# Designing a helical minibinder against SpoVG

Target, the putative septation protein SpoVG from the Terrabacteria group: MEITRVTVREIDMNMVKGIASIILDDCFVVHDLRIVDGDRGYFVAMPSRKLPNGDFKDIAHPLNSETREKIQEAVLREFFKVKKGKGEKLQAEEVF

Starting binder, 94 residues: DLDIFDQYYMQLHILKQMLRTAEENDEEDWAEDVRRRARGFRAEVARRIREEEREGEEITEEDLREARRILRRYQRLIRRAERFLRRLRRRRRR

Here is the predicted structure of the unmutated complex.
Amino acid sequence: MEITRVTVREIDMNMVKGIASIILDDCFVVHDLRIVDGDRGYFVAMPSRKLPNGDFKDIAHPLNSETREKIQEAVLREFFKVKKGKGEKLQAEEVF
Amino acid sequence: DLDIFDQYYMQLHILKQMLRTAEENDEEDWAEDVRRRARGFRAEVARRIREEEREGEEITEEDLREARRILRRYQRLIRRAERFLRRLRRRRRR
Repeated sequence: MEITRVTVREIDMNMVKGIASIILDDCFVVHDLRIVDGDRGYFVAMPSRKLPNGDFKDIAHPLNSETREKIQEAVLREFFKVKKGKGEKLQAEEVF
Repeated sequence: DLDIFDQYYMQLHILKQMLRTAEENDEEDWAEDVRRRARGFRAEVARRIREEEREGEEITEEDLREARRILRRYQRLIRRAERFLRRLRRRRRR
């Protein structure tokens, strides 16, 4: 499995500093990954949906540590590109 | 946008993902971060309840019940993180 495209939008909602979408093998997209600012670095949280009782449930998640790390690395690489290029208007990537 | 209760539930869920990852990989730093943030959110919820009660605002029995549910869930997460950290530190003392 290859992560073939990543988009990131920078936000500031408490501990969440970005929202990401990823494309897998040029044929599948996952939206609403969240980039969380932690004390020792960033954590990429998997997308979730609100349940009727107010709880949240993952709608997509990796099944092993290797895949989780691959997703996190790809998302954070794009996140830092977006942060570095924040003042440049040429970073207008579309959300998938 | 999520309402205030949904925001606390979403944040709780994110912290649960972080703690689960820390437990799977024996990551002390992530678990400490979870404990600290969960304590902060719990304190914030408790503070907001007291402020709304003092102002005589429209806090309902339903809202109080929901807020107390949130407090209990954050407390449970805090205790889970604390138990993990104690176990991890004992294993590493050799």

The site combined a hydrophobic stretch of the target (Met15, Val36, Phe43, Ala45), a strand bearing Phe56 and Asp58, and a charged loop containing Asp39 and Arg40. The binder's first helix lay across the hydrophobic stretch and the strand, its second met the loop, and its third reached target Asp55.

All structures here were computer models, and all binding outcomes were predicted from them rather than measured. Each candidate was compared with its parent, the best design up to that point.

## The hydrophobic stretch and its neighboring loop

With glutamine 11 changed to asparagine and tryptophan 30 to leucine, predicted binding improved. Asn11 stayed against target Met15 but lacked glutamine's hydrogen bond to Asn14. Leu30 kept target Phe43 and let go of Tyr42, while binder Met18 replaced Ile14 against target Val36. Smaller side chains may have let the helices settle, though neither mutation could be credited alone. This candidate became the parent.

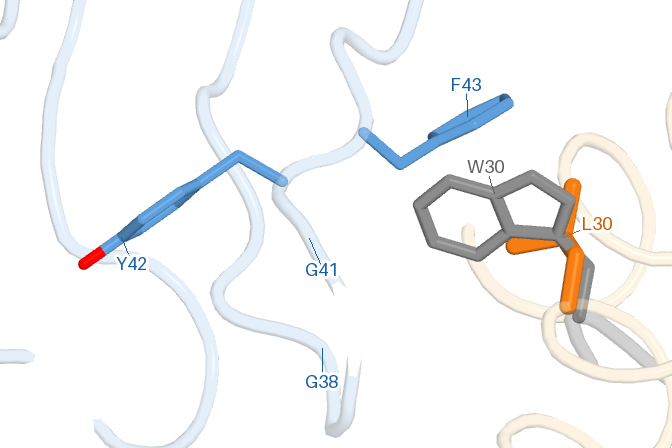
Tryptophan 30 to leucine near target Tyr42 and Phe43, with the old side chain gray, the new one orange and target residues blue. These views use one predicted model apiece and draw its polar contacts as dashes; the text counts only contacts that most of the models share.

The prediction for arginine 36 to histidine was, in a word, better. A salt bridge to target Asp39 became a hydrogen bond, and binder Glu32 and Asp33 gained contacts with target Arg40. The shorter side chain perhaps let the loop sit closer. His36 was carried forward.

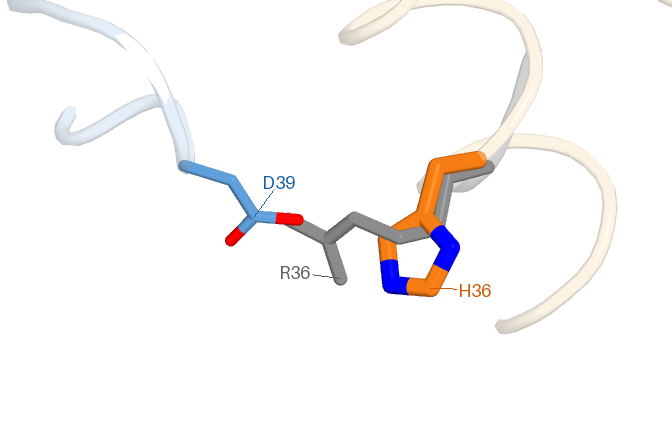
Arginine 36 to histidine beside target Asp39.

The candidate combining tyrosine 9 to proline with methionine 18 to phenylalanine bound far less favorably than the parent in the models. No reliable placement on the target emerged. Proline disrupts helical hydrogen bonding, and a rigid ring might not fit where Met18 met target Phe43, so either could have been responsible.

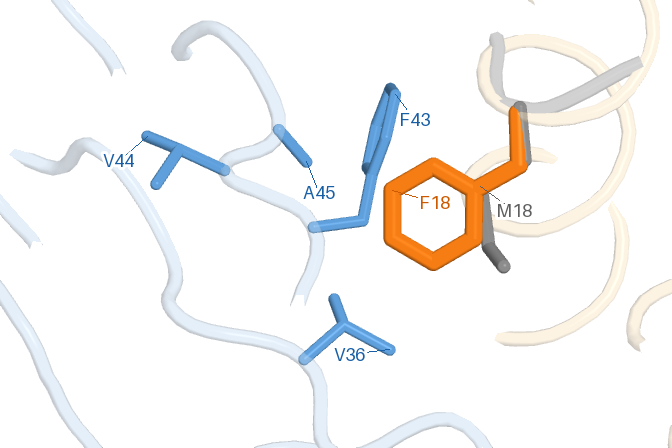
Methionine 18 to phenylalanine, overlaid on the earlier design's pose, near target Val36, Phe43 and Ala45.

## The Phe56 strand and the charged rim

Adopting tyrosine 9 to glutamate and histidine 36 to lysine was predicted to weaken the hold on the target. Glu9 still touched target Phe56 but brought a negative charge near Asp55. Lys36 only grazed target Asp39, and binder Asp33 lost its grip on Arg40. Both repulsion and a loosened loop were plausible causes.

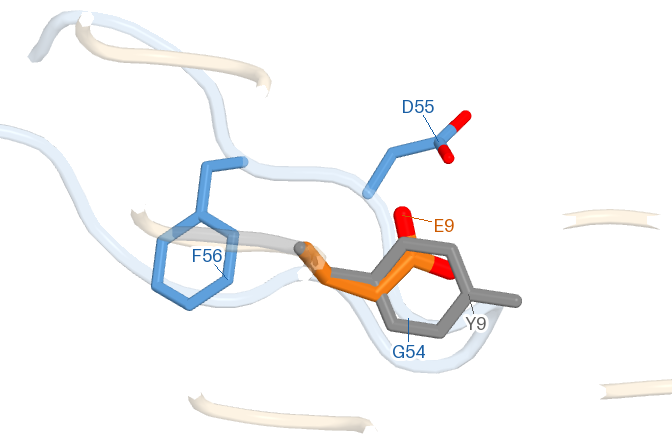
Tyrosine 9 to glutamate near target Gly54, Asp55 and Phe56.

For tyrosine 9 to phenylalanine with glutamate 32 to lysine, the computed verdict was neutral, and the parent stayed. Phe9 retained target Phe56, though not Gly54, and Lys32 lay against Arg40 despite the reversed charge. This suggested that neither the tyrosine hydroxyl nor the acid at 32 was essential.

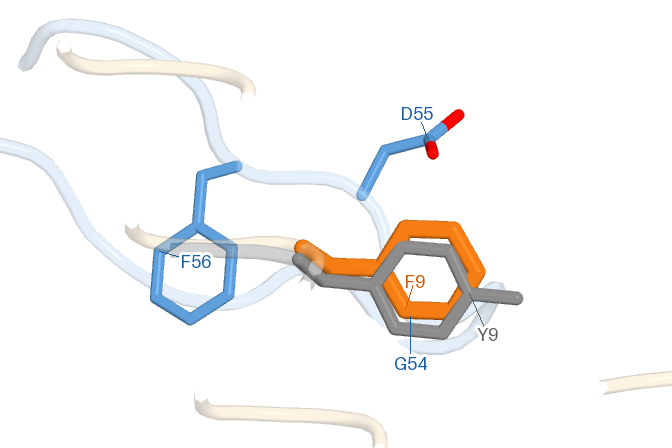
Tyrosine 9 to phenylalanine near target Gly54, Asp55 and Phe56.

Given glutamate 32 to alanine and arginine 73 to methionine, the candidate was expected to fall short of the parent. Ala32 no longer reached target Arg40, and binder Asp33 lost its salt bridge there. On the third helix, uncharged Met73 could not replace arginine's salt bridge to target Asp55. Either loss might have mattered.

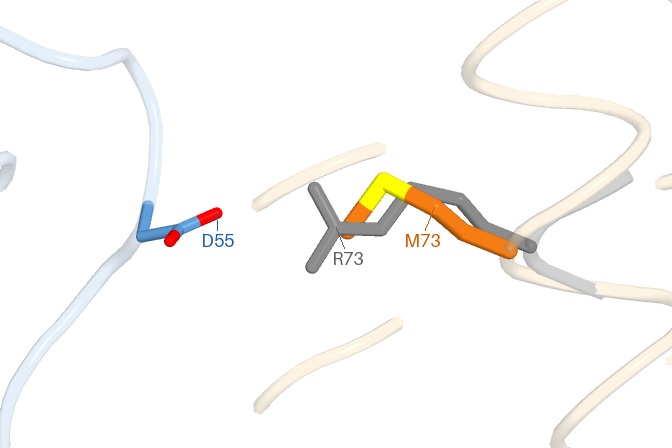
Arginine 73 to methionine beside target Asp55.

With glutamate 32 to aspartate and histidine 36 to phenylalanine, modeled binding deteriorated. Neither new residue kept a lasting contact: aspartate was probably too short for target Arg40, and phenylalanine had no polar group for Asp39. The binder also shifted, separating its Thr21 and Asn25 from target Arg68 and Ser65.

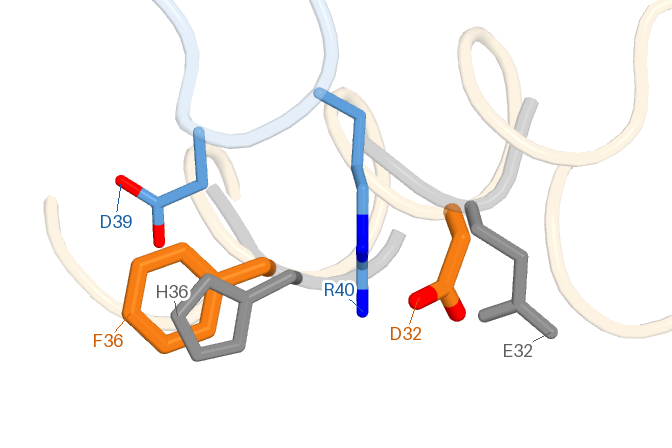
Histidine 36 to phenylalanine and glutamate 32 to aspartate near target Asp39 and Arg40.

## The second helix, from Met15 to Arg40

Aspartate 29 to glutamate with phenylalanine 41 to lysine could be summed up as worse in the prediction. Glu29 scarcely met target Arg40, against which aspartate had rested, and binder Glu32 and Asp33 also lost loop contacts. Lys41 hydrogen-bonded to target Asn14 but gave up the ring's packing against Asn14 and Met15.

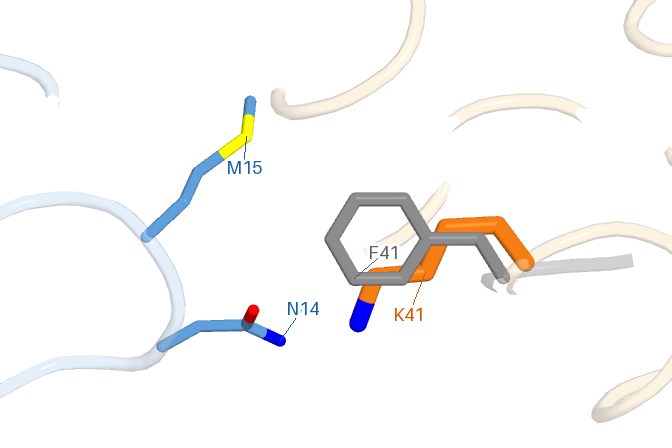
Phenylalanine 41 to lysine near target Asn14 and Met15.

In the modeled complex, phenylalanine 41 to lysine alone also bound less favorably than the parent. The same hydrogen bond appeared, and binder Asp33 lost its salt bridge to target Arg40. This mutation was thus harmful by itself, probably because an exposed hydrogen bond was a poor exchange for nonpolar cover over target Met15.

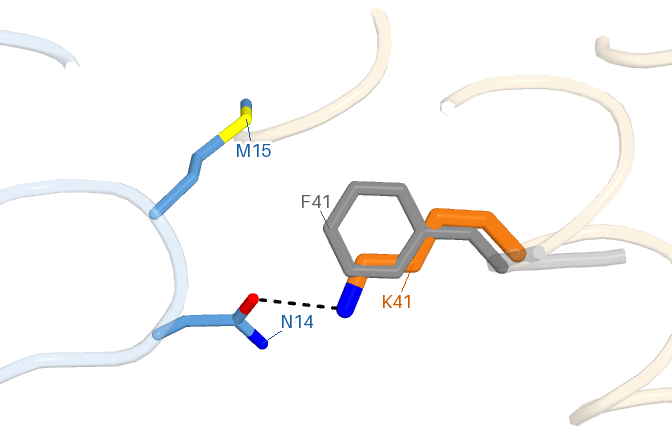
The single mutation of phenylalanine 41 to lysine beside target Asn14 and Met15.

Were methionine 18 to glutamine and aspartate 33 to proline adopted, the predicted hold would be far weaker. The models offered no trustworthy arrangement of the complex. Glutamine put a polar group where methionine had met target Phe43, while proline removed the acid that engaged Arg40 and probably distorted the second helix. The two effects could not be separated.

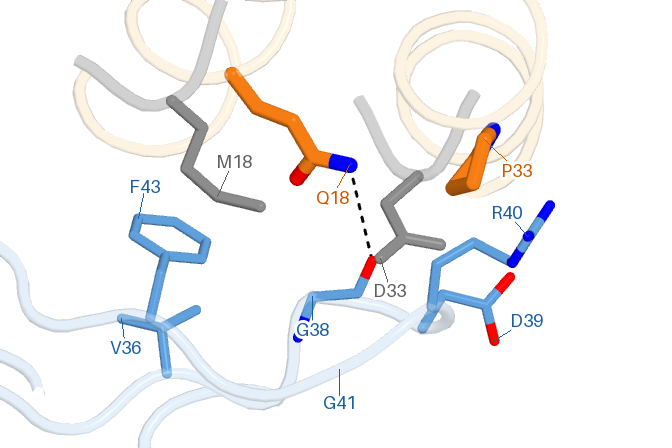
Aspartate 33 to proline and methionine 18 to glutamine near target Val36, Asp39, Arg40 and Phe43.

## Along the first helix and at the Arg40 edge

For tyrosine 9 to histidine with methionine 10 to leucine, the computed verdict was favorable. Both residues kept target Phe56, and although His9 lost Gly54, Leu10 added packing against Arg34. Binder Met18 regained target Val36, but it had also done so in poorer candidates. Leucine's added packing was a plausible, unisolated cause. Both mutations entered the parent.

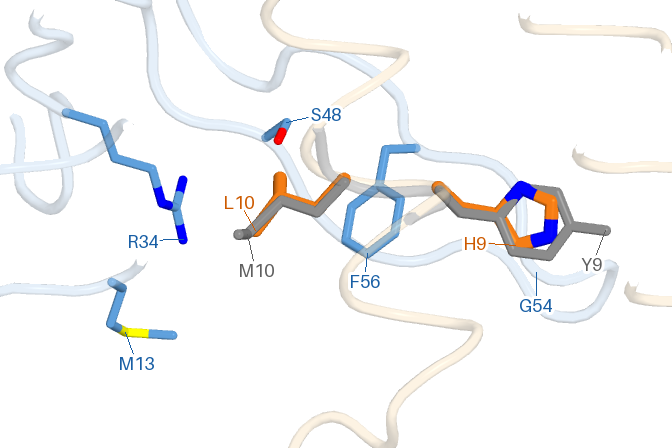
Methionine 10 to leucine and tyrosine 9 to histidine near target Arg34, Gly54 and Phe56.

Given glutamate 32 to leucine, the candidate was expected to roughly equal the parent, and it was not kept. Leucine lay against target Arg40 as glutamate had, although binder Asp29 lost its salt bridge there. Together with the lysine, alanine and aspartate candidates, this suggested that reach mattered more than charge at 32.

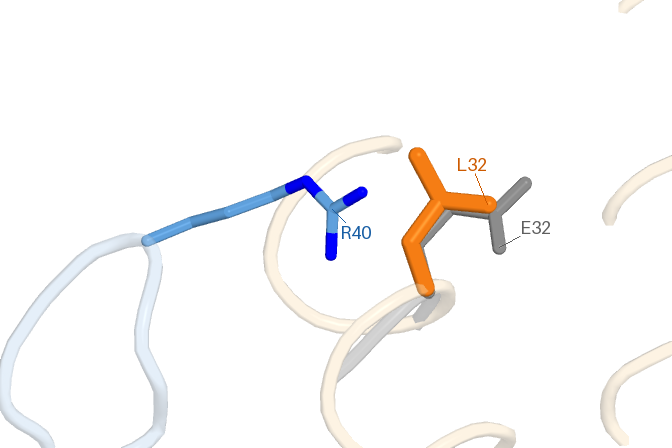
Glutamate 32 to leucine beside target Arg40.

With threonine 21 to valine, predicted binding persisted essentially unchanged, so threonine remained. The similarly shaped valine touched the same target residues, Phe43 and Arg68, implying that the hydroxyl contributed little.

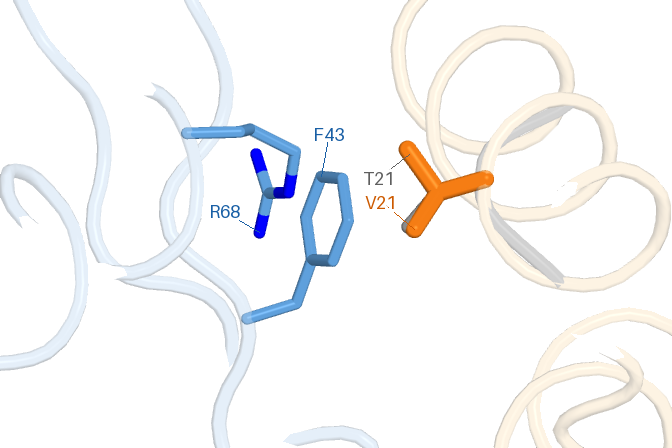
Threonine 21 to valine near target Phe43 and Arg68.

Histidine 13 to tryptophan was, in short, far worse by prediction. Histidine had hydrogen-bonded to the backbone of target Phe56 and to Asp58. Tryptophan still lay along that strand but made neither bond, and binder Gln17 lost its own bond to Asp58. The bulkier ring apparently broke up a polar network that packing could not replace.

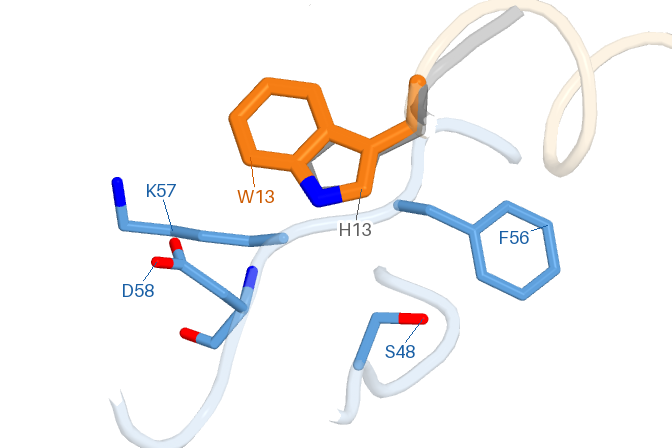
Histidine 13 to tryptophan near target Phe56, Lys57 and Asp58.

In the models, asparagine 25 to aspartate with glutamate 32 to leucine bound about as favorably as the parent and was set aside. Asp25 traded a hydrogen bond to target Ser65 for a salt bridge to Arg68, but it also approached Glu69, so attraction and repulsion may have canceled. Leu32 behaved as before.

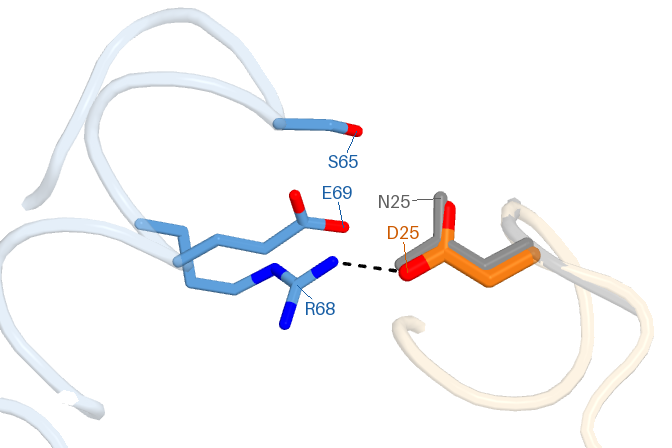
Asparagine 25 to aspartate near target Ser65, Arg68 and Glu69.

Adopting threonine 21 to valine with arginine 54 to glutamate was predicted to leave the target held about equally tightly, and the parent stood. Val21 again met target Phe43 and Arg68. Binder position 54 had no persistent contact with either charge, which probably explained its indifference.

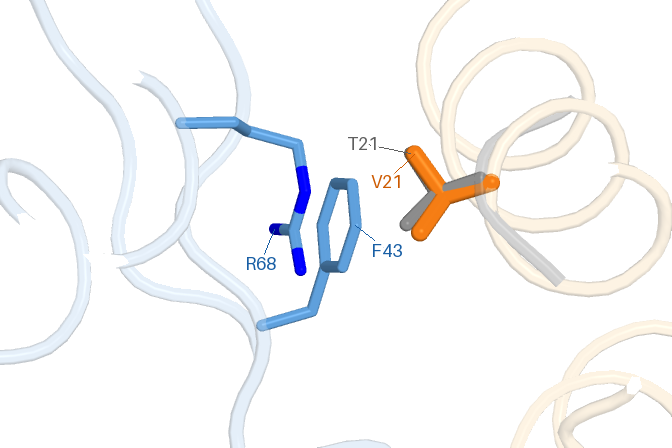
Threonine 21 to valine beside target Phe43 and Arg68.

## The interface as a whole

The best design carried His9, Leu10, Asn11, Leu30 and His36. Its interface was confidently modeled, and it was predicted to bind far better than the starting binder.

Its sequence was: DLDIFDQYHLNLHILKQMLRTAEENDEEDLAEDVRHRARGFRAEVARRIREEEREGEEITEEDLREARRILRRYQRLIRRAERFLRRLRRRRRR

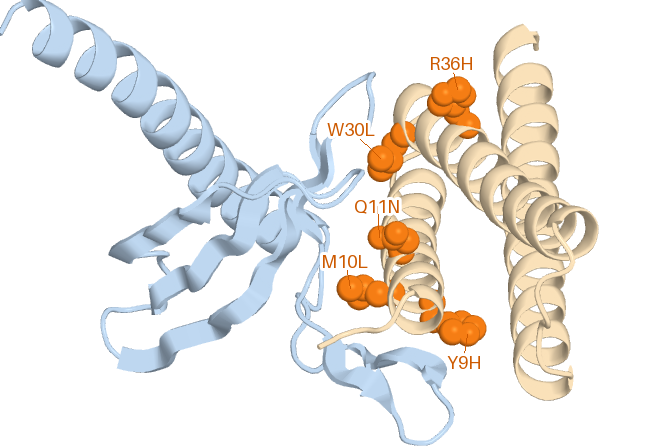
The whole final complex, with the target pale blue, the binder pale orange and side chains that differ from the start as orange spheres.

The predictions favored nonpolar cover over the target's hydrophobic stretch: binder Ile14, Leu15 and Phe41 on Met15, and Met18 and Leu30 on Phe43. Along the strand, they favored a ring at 9 and leucine at 10 against target Phe56, with a compact hydrogen-bonding histidine at 13 joining Gln17 at Asp58. His13 and Phe41 had the clearest support, since single mutations tested them.

At the rim, the favored design set binder Asp29 and Asp33 against target Arg40, and Arg69 and Arg73 against Asp55. Histidine was preferred at 36, although its bond to target Asp39 was not retained in the final model, where binder Arg37 paired with that acid. Position 21 accepted threonine or valine, and 32 accepted longer side chains of any charge.

The predictions argued most directly against tryptophan at 13 and lysine at 41. On the weaker evidence of paired mutations, they also discouraged proline in the contacting helices, replacing Met18 or Arg73, shortening residue 32, and placing an acid near target Asp55.